Engineer: The site on the glutathionyl-hydroquinone reductase YqjG from Dorea mixes aromatic rings with acidic and basic side chains, across helices and loops. How does a 93-residue minibinder cover the greasy parts while satisfying the charges beside them?

The target: MAVKLIDELQKEIKAAGEAVTQEAYEKAYDHTFQILDNLEKLLNDNRYLEGNEITEEDKRLYDILIRFDAVYYFKQRLNRKALRDYDNLWNYAKELYSIPEYKEFADFEKIKQEELLGTKEENPYQIVGLGPDESYWNEPNNRAEKFA

The starting binder: MARELTEEEAERIVEEMMDRLRYMLGLGEETVARLRRRFPDFDADAEYREPALFVAQGALEEARRRGLLVPVTREAARLVARAFRRVDERRRR

This is the structural model for those sequences.
């Protein structure tokens, strides 16, 4: 169940960015946020995607979430909600981020360089934006208390 | 089904929009103050208008999804403008 949702989420984010018609873009946009809204509901009742323990599926979702506000929001034009605007998804992502191994994967400067810098033909002045404010990732989360 | 915005709903939409803008653009009050000191001609409204509009459009789409937006009327537009000024004044203090 979680594997399918994450596969679909990856597919729809890619489709939004690759769309060459307004109709295709809007379809992928709506599907992307429908999946995120479903994950938001799932994480309201489950600490992690498959229960009380972190699994590979949580690692897969986390990889998407650390890129969503920094990359996908602007590049794939997925602006209905930022990750930070979801209560459960945001707190879930912050809890994973608090784990040292996971924090190392969320090197936001490296992520933005890899995804946004591009070639000089694509980005002649080699400028990467300042946002989002990454310090918010260090704020407390509510997951341990919610699922105590 | 769309309905008229209340003043409380308009303020909540504006608060969410401004909070999202601060976060997404990395332009907290300290950062803006630093930019203005180093670049006296810096105009945040002019330089960030396009990204800010994109963020605002997304916040309005989310409000629409919640059923909070109504067809634009003169009264609804005035409520949103008033809410913006009140929220902006509170954040400058």
């Amino acid at each position: 169940m979680a594997v399918k949702l994450i596969d679909e989420l990856q597919k729809e984010i890619k489709a939004a960015g690759e769309a060459v018609t307004q109709e295709a873009y809007e379809k992928a946009y709506d599907h992307t946020f429908q999946i995120l809204d479903n994950l938001e509901k799932l994480l309201n009742d489950n600490r992690y995607l498959e229960g009380n323990e972190i699994t590979e599926e949580d690692k897969r979702l986390y990889d998407i979430l650390i890129r969503f506000d920094a990359v996908y929001y602007f590049k794939q034009r997925l602006n209905r909600k930022a990750l930070r605007d979801y209560d459960n998804l945001w707190n879930y992502a912050k809890e994973l981020y608090s784990i040292p191994e996971y924090k190392e994967f969320a090197d936001f400067e490296k992520i933005k360089q890899e995804e946004l810098l591009g070639t000089k033909e694509e980005n002649p002045y080699q400028i990467v934006g300042l946002g989002p404010d990454e310090s918010y990732w260090n704020e407390p989360n509510n997951r341990a208390e919610k699922f105590a | 089904m769309a309905r008229e915005l209340t003043e409380e709903e308009a303020e909540r939409i504006v608060e969410e929009m401004m909070d999202r803008l601060r976060y997404m653009l990395g332009l907290g009050e300290e950062t803006v103050a630093r930019l203005r000191r180093r670049f006296p001609d810096f105009d945040a409204d002019a330089e960030y208008r396009e990204p800010a509009l994109f963020v605002a459009q997304g916040a309005l789409e989310e409000a629409r999804r919640r059923g909070l937006l109504v067809p634009v009327t003169r009264e609804a537009a005035r409520l949103v403008a008033r809410a913006f000024r009140r929220v902006d004044e509170r954040r400058r203090r």

Analyst: All the structures and outcomes here come from prediction, not measurement, and real binding may differ. At the start, the binder's first helix presents Asp19, Arg20, Tyr23 and Met24. Its second lays Phe54 and Val55 against target Tyr73 and Phe74, with charged residues further along. Each variant is compared with the template, the best design so far.

Engineer: Would Pro51→Ala hurt the binder's grip?

Analyst: No, it is predicted to improve it, and this becomes the template. Both residues only graze target Phe74, but binder Leu27, Phe39 and Phe42 gain contacts with target Leu130, Ile127 and Tyr125, respectively. Removing proline may let the second helix settle differently.

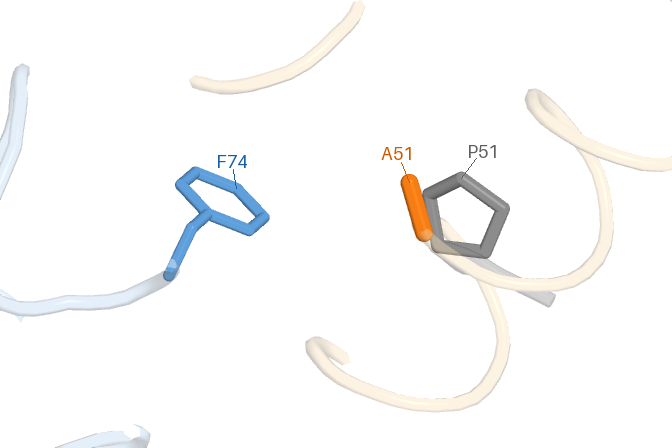
Pro51→Ala beside target Phe74, with the old side chain gray, the new one orange and target residues blue. In every panel, a dashed line is a polar contact in that particular model; only those that persist from model to model count as bonds in the text.

Engineer: In what direction, if any, would Tyr23→Leu with Val55→Ala move binding?

Analyst: Sharply downward in the prediction, with no reliable placement of the binder. In the template, Tyr23 hydrogen-bonds to target Asp69 and lies against target Arg84, Pro132 and Tyr136, while binder Val55 touches target Phe74. Leucine lacks the hydroxyl and alanine has less reach, so either could matter.

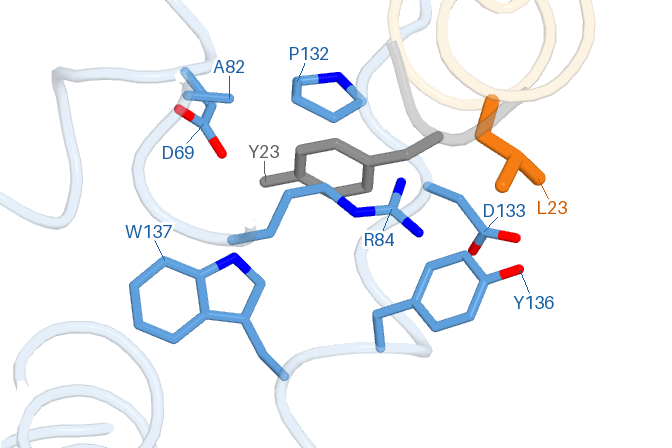
Tyr23→Leu among target Asp69, Arg84, Pro132 and Tyr136.

Engineer: Phe54→Ile with Leu69→Asp: good idea or bad idea?

Analyst: Good idea; predicted affinity rises, and both join the template. Ile54 keeps phenylalanine's contacts with target Tyr73, Phe74, Arg77 and Asn79, so that packing needs no ring. Binder position 69, in a loop, has no stable target contact either way. The contacts don't reveal which change helps.

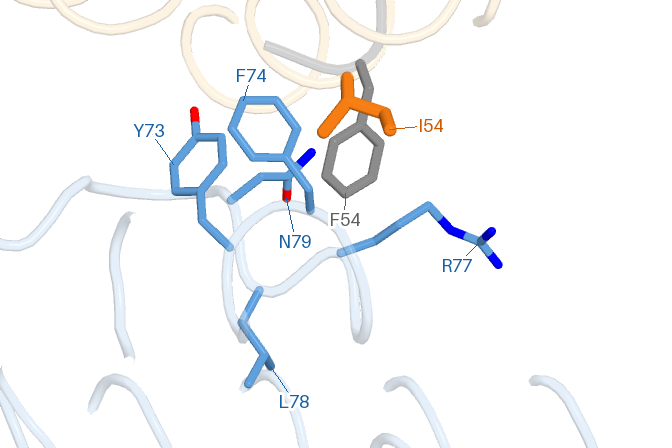
Phe54→Ile beside target Tyr73, Phe74, Arg77 and Asn79.

Engineer: Say whether Arg20→Glu raises binding.

Analyst: It doesn't; modelled binding falls steeply. Arginine forms a salt bridge with target Asp85 and hydrogen-bonds to the backbone of target Asn79 and Arg80. Glutamate loses these links and brings a negative charge near that aspartate, probably turning attraction into repulsion.

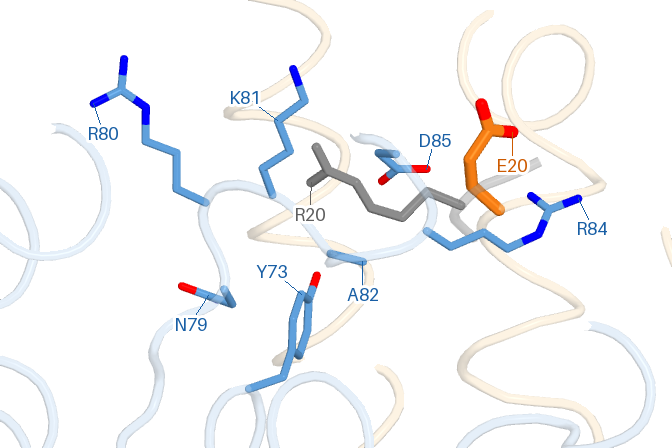
Arg20→Glu near target Asn79, Arg80 and Asp85.

Engineer: Would Asp19→Trp weaken the hold on the target?

Analyst: Yes, the expected loss is large. Aspartate only brushes target Arg84, whereas tryptophan rests against it and target Asp85. Meanwhile, binder Glu61 loses its packing and Glu62 its salt bridge with target Arg80. The bulky ring may buy local contact by disturbing the charged patch.

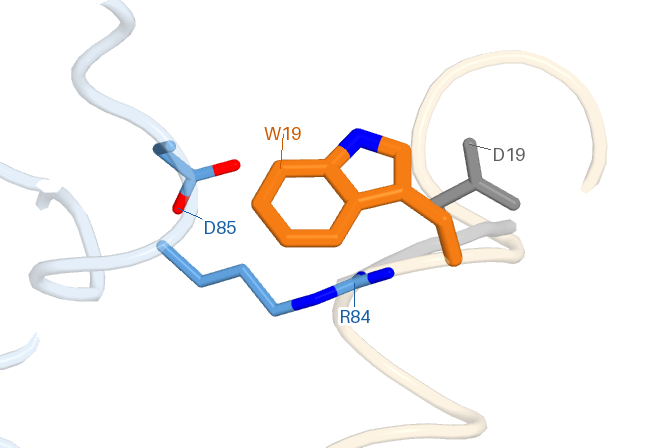
Asp19→Trp beside target Arg84 and Asp85.

Engineer: Which way, if any, does Gly58→Tyr move binding?

Analyst: Far downward, by prediction, and no dependable bound arrangement emerges. This glycine in the second helix lightly touches target Asn79 and Arg80. The helix probably passes too close to them to accommodate a ring.

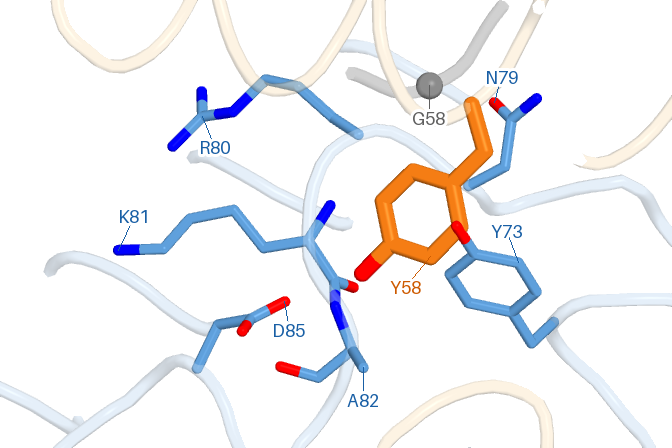
Gly58→Tyr laid onto the template's pose, near target Tyr73, Asn79 and Arg80.

Engineer: Is Tyr23→His with Phe39→Ile a good or bad idea for binding?

Analyst: Bad idea; computed binding drops sharply. Histidine retains the hydrogen bond to target Asp69 but no longer packs against it. In the binder's loop, Ile39 still touches target Ile127, while binder Phe42 loses target Tyr125. The hydrogen bond alone may not replace tyrosine's fit, though the loop change could share the blame.

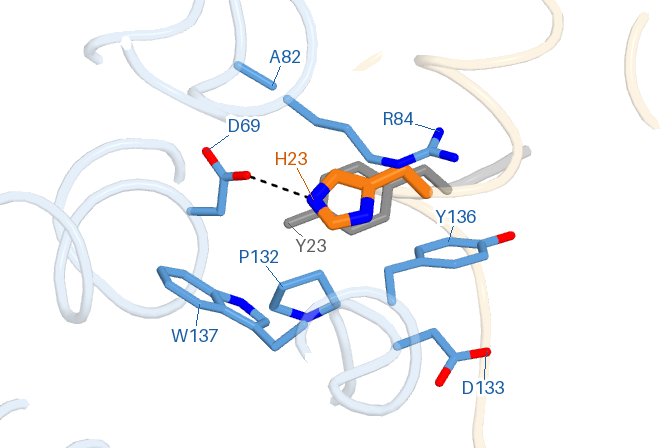
Tyr23→His among target Asp69, Arg84, Pro132 and Tyr136.

Engineer: Say whether Tyr23→Arg with Met24→Lys raises binding.

Analyst: It doesn't; predicted binding is far lower, and the binder's position becomes uncertain. In the template, Met24 nestles against target Tyr73, Phe74 and Pro132. Placing two positive charges on this largely nonpolar surface probably costs too much in lost hydration.

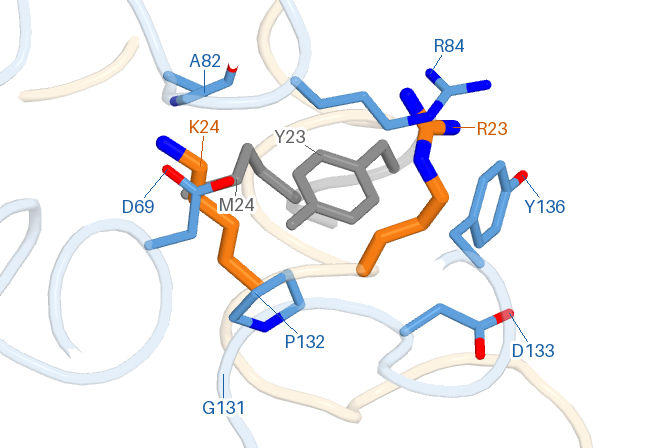
Tyr23→Arg and Met24→Lys laid onto the template's pose, near target Asp69, Arg84 and Pro132.

Engineer: Would Met24→Ala with Ala52→Met hurt the grip?

Analyst: Yes, it is expected to weaken it. Ala24 scarcely reaches target Tyr73 and Phe74 and loses target Pro132. Position 52, in the second helix, has no lasting target contact before or after. Lost methionine packing is the likely cause, though it isn't isolated.

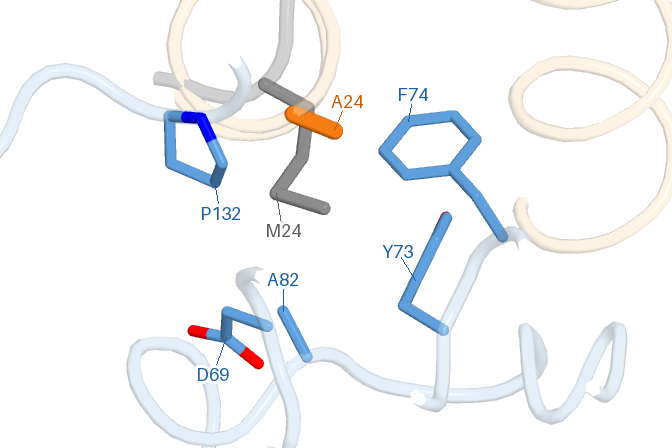
Met24→Ala beside target Tyr73, Phe74 and Pro132.

Engineer: In what direction, if any, would Tyr23→Ile with Glu62→Asp take binding?

Analyst: Downward, as modelled. Ile23 keeps target Arg84 and Tyr136 but loses target Asp69 and Pro132. On the second helix, Asp62 forms a salt bridge with target Lys81 instead of Arg80, which binder Glu61 picks up. Since the charges find new partners, the missing tyrosine seems the likelier cause.

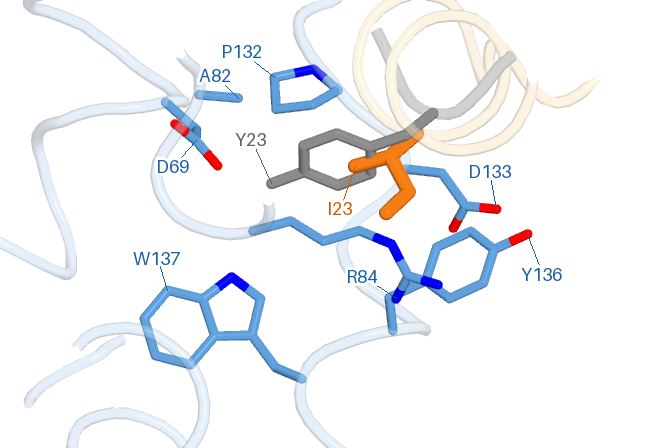
Tyr23→Ile among target Asp69, Arg84, Pro132 and Tyr136.

Engineer: Phe42→Ile: good idea or bad idea?

Analyst: Neither, really. Predicted binding holds about steady, and the template keeps phenylalanine. Isoleucine gives up target Tyr125 but retains Ile127, while binder Arg34 and Leu35 replace Thr31 against target Leu130. This part of the interface appears able to rearrange.

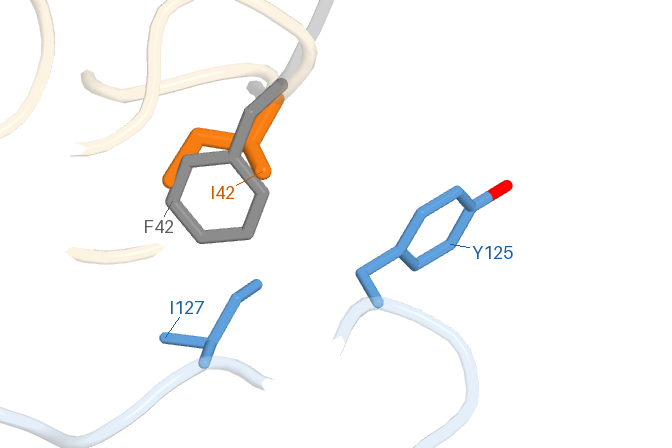
Phe42→Ile beside target Tyr125 and Ile127.

Engineer: Does Ile54→Tyr raise binding?

Analyst: It doesn't; it lowers computed binding. Tyrosine keeps isoleucine's partners and adds hydrogen bonds to the backbone of target Tyr73 and Leu78, but binder Val55 loses target Phe74. The larger group may displace its neighbour, and new hydrogen bonds need not repay the cost of burying a hydroxyl.

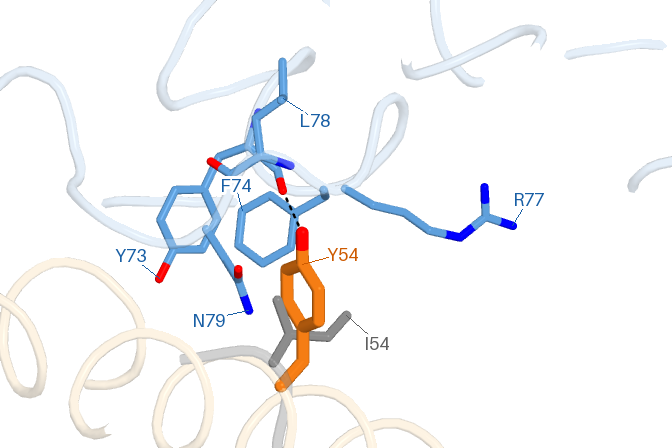
Ile54→Tyr beside target Tyr73, Phe74, Leu78 and Asn79.

Engineer: Would Ala51→Val loosen the binder's hold?

Analyst: Yes, greatly, according to the prediction. Valine presses against target Phe74, which alanine only skims, so the contacts alone don't explain the loss. With alanine also outperforming proline, this spot may need a small residue that readily forms a helix.

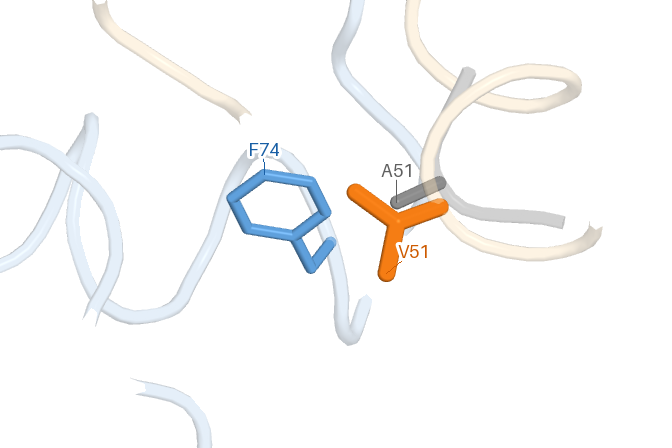
Ala51→Val beside target Phe74.

Engineer: Where, if anywhere, would Tyr23→Gly with Val55→Ile move binding?

Analyst: Steeply downward in the model, with no trustworthy complex. Glycine removes the whole side chain that meets target Asp69, Arg84, Pro132 and Tyr136, and may loosen the helix. Isoleucine adds bulk where valine meets target Phe74, but its share is unknown.

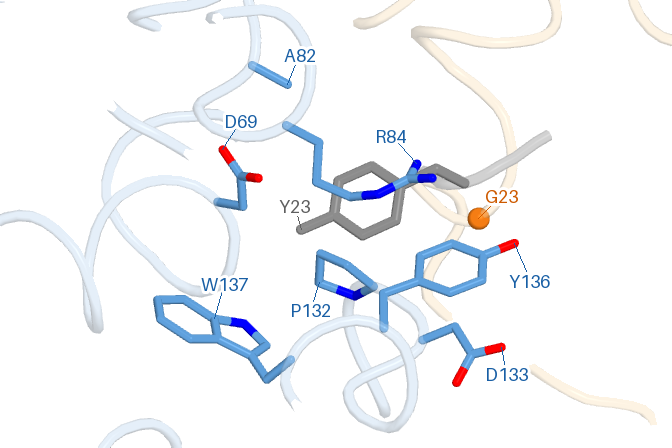
Tyr23→Gly among target Asp69, Arg84, Pro132 and Tyr136.

Engineer: Met17→Tyr with Met24→Ala: good or bad for binding?

Analyst: Bad; expected affinity drops a long way. Position 17, in the first helix, makes no stable target contact as either residue. Ala24 only grazes target Tyr73, Phe74 and Pro132. Both variants carrying that alanine lose ground, suggesting methionine's reach matters, but the contacts don't explain why this one loses more.

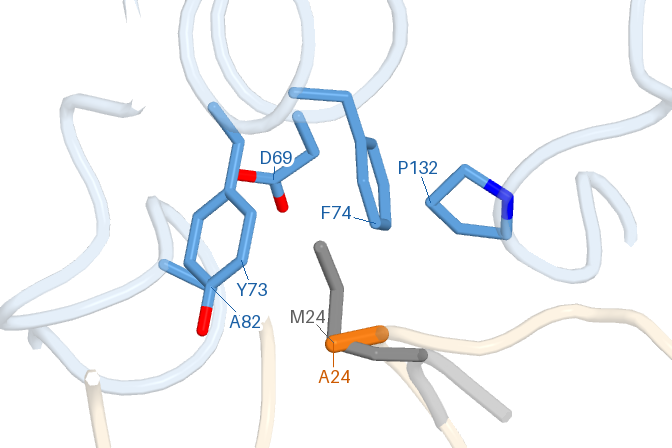
Met24→Ala near target Tyr73, Phe74 and Pro132.

Engineer: Say whether Asp19→Asn with Arg20→Trp raises binding.

Analyst: It doesn't; predicted binding plunges, leaving no convincing docked arrangement. Binder Asp19 hardly touches target Arg84, whereas binder Arg20 pairs with target Asp85. Tryptophan cannot form that salt bridge, which makes it the stronger suspect.

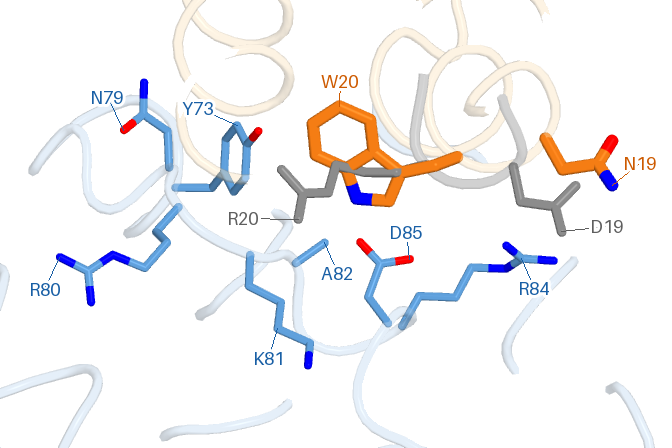
Asp19→Asn and Arg20→Trp near target Asn79, Arg80, Arg84 and Asp85.

Engineer: Would Gly58→Asn hurt the grip?

Analyst: Yes, severely in the prediction, which cannot place the binder with confidence. Asparagine is smaller than tyrosine yet fares similarly. That suggests there is little room for a side chain opposite target Asn79 and Arg80.

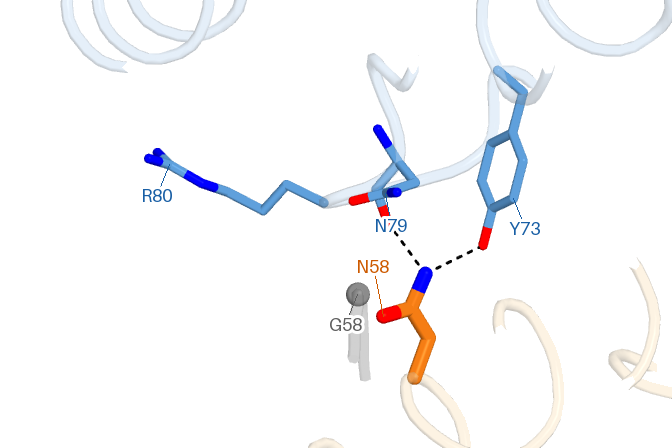
Gly58→Asn near target Tyr73, Asn79 and Arg80.

Engineer: In what direction, if any, would Met17→Gln with Met18→Tyr move binding?

Analyst: Upward, as computed, and both enter the template. Neither first-helix position holds a steady target contact before or after. Binder Tyr23 and Met24 gain packing against target Ala82, while hydrogen bonds to the backbone of target Arg80 and Asp133 disappear. The benefit may come indirectly from how the helix sits, and neither change can be credited alone.

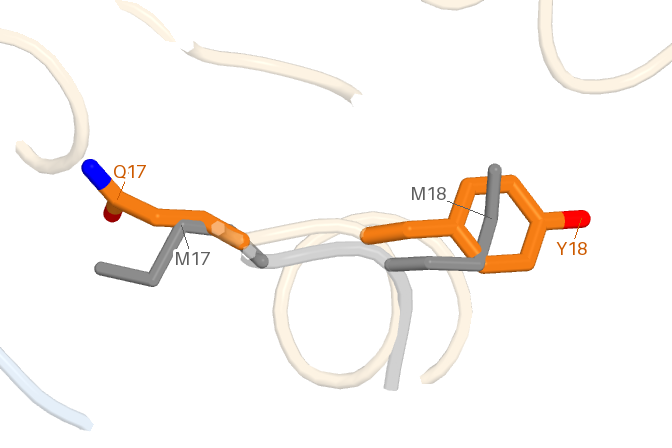
Met17→Gln and Met18→Tyr, with no target residue close enough to draw.

Engineer: Which design is best overall?

Analyst: The one combining Pro51→Ala, Phe54→Ile, Leu69→Asp, Met17→Gln and Met18→Tyr. It is predicted to bind far better than the start, with a confidently modelled interface.

Its sequence: MARELTEEEAERIVEEQYDRLRYMLGLGEETVARLRRRFPDFDADAEYREAALIVAQGALEEARRRGLDVPVTREAARLVARAFRRVDERRRR

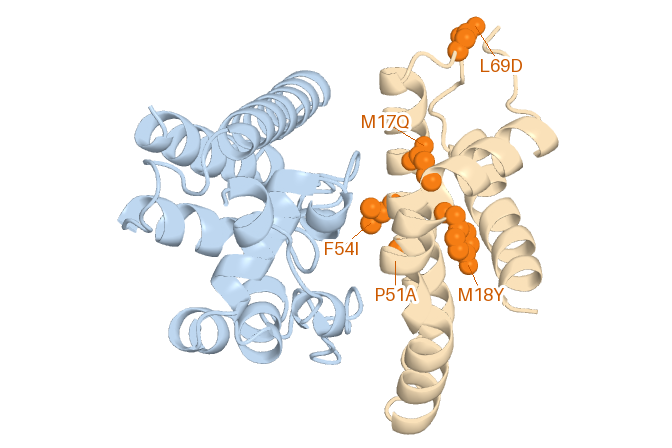
The final complex, with the target pale blue, the binder pale orange and side chains that differ from the start as orange spheres.

Engineer: So what does this target want from a binder?

Analyst: On the first helix, the predictions favor Arg20 to pair with target Asp85, Tyr23 to both pack against and hydrogen-bond with target Asp69, and a long nonpolar Met24 against target Tyr73 and Phe74. The evidence for binder positions 23 and 24 comes entirely from paired changes.

On the second helix, they favor a close fit: alanine at 51, isoleucine over tyrosine at 54, and glycine at 58, with the retained Glu61 and Glu62 facing target Arg80 and Lys81. The binder's loop covers target Tyr125 and Ile127 and tolerates isoleucine at 42. Positions away from the interface can help too.

They disfavor reversing the charge at 20, shortening or charging 23 and 24, and adding bulk at 19, 51, 54 or 58. At this site, extra contacts can accompany weaker predicted binding, so a side chain is best judged by how the whole interface accommodates it.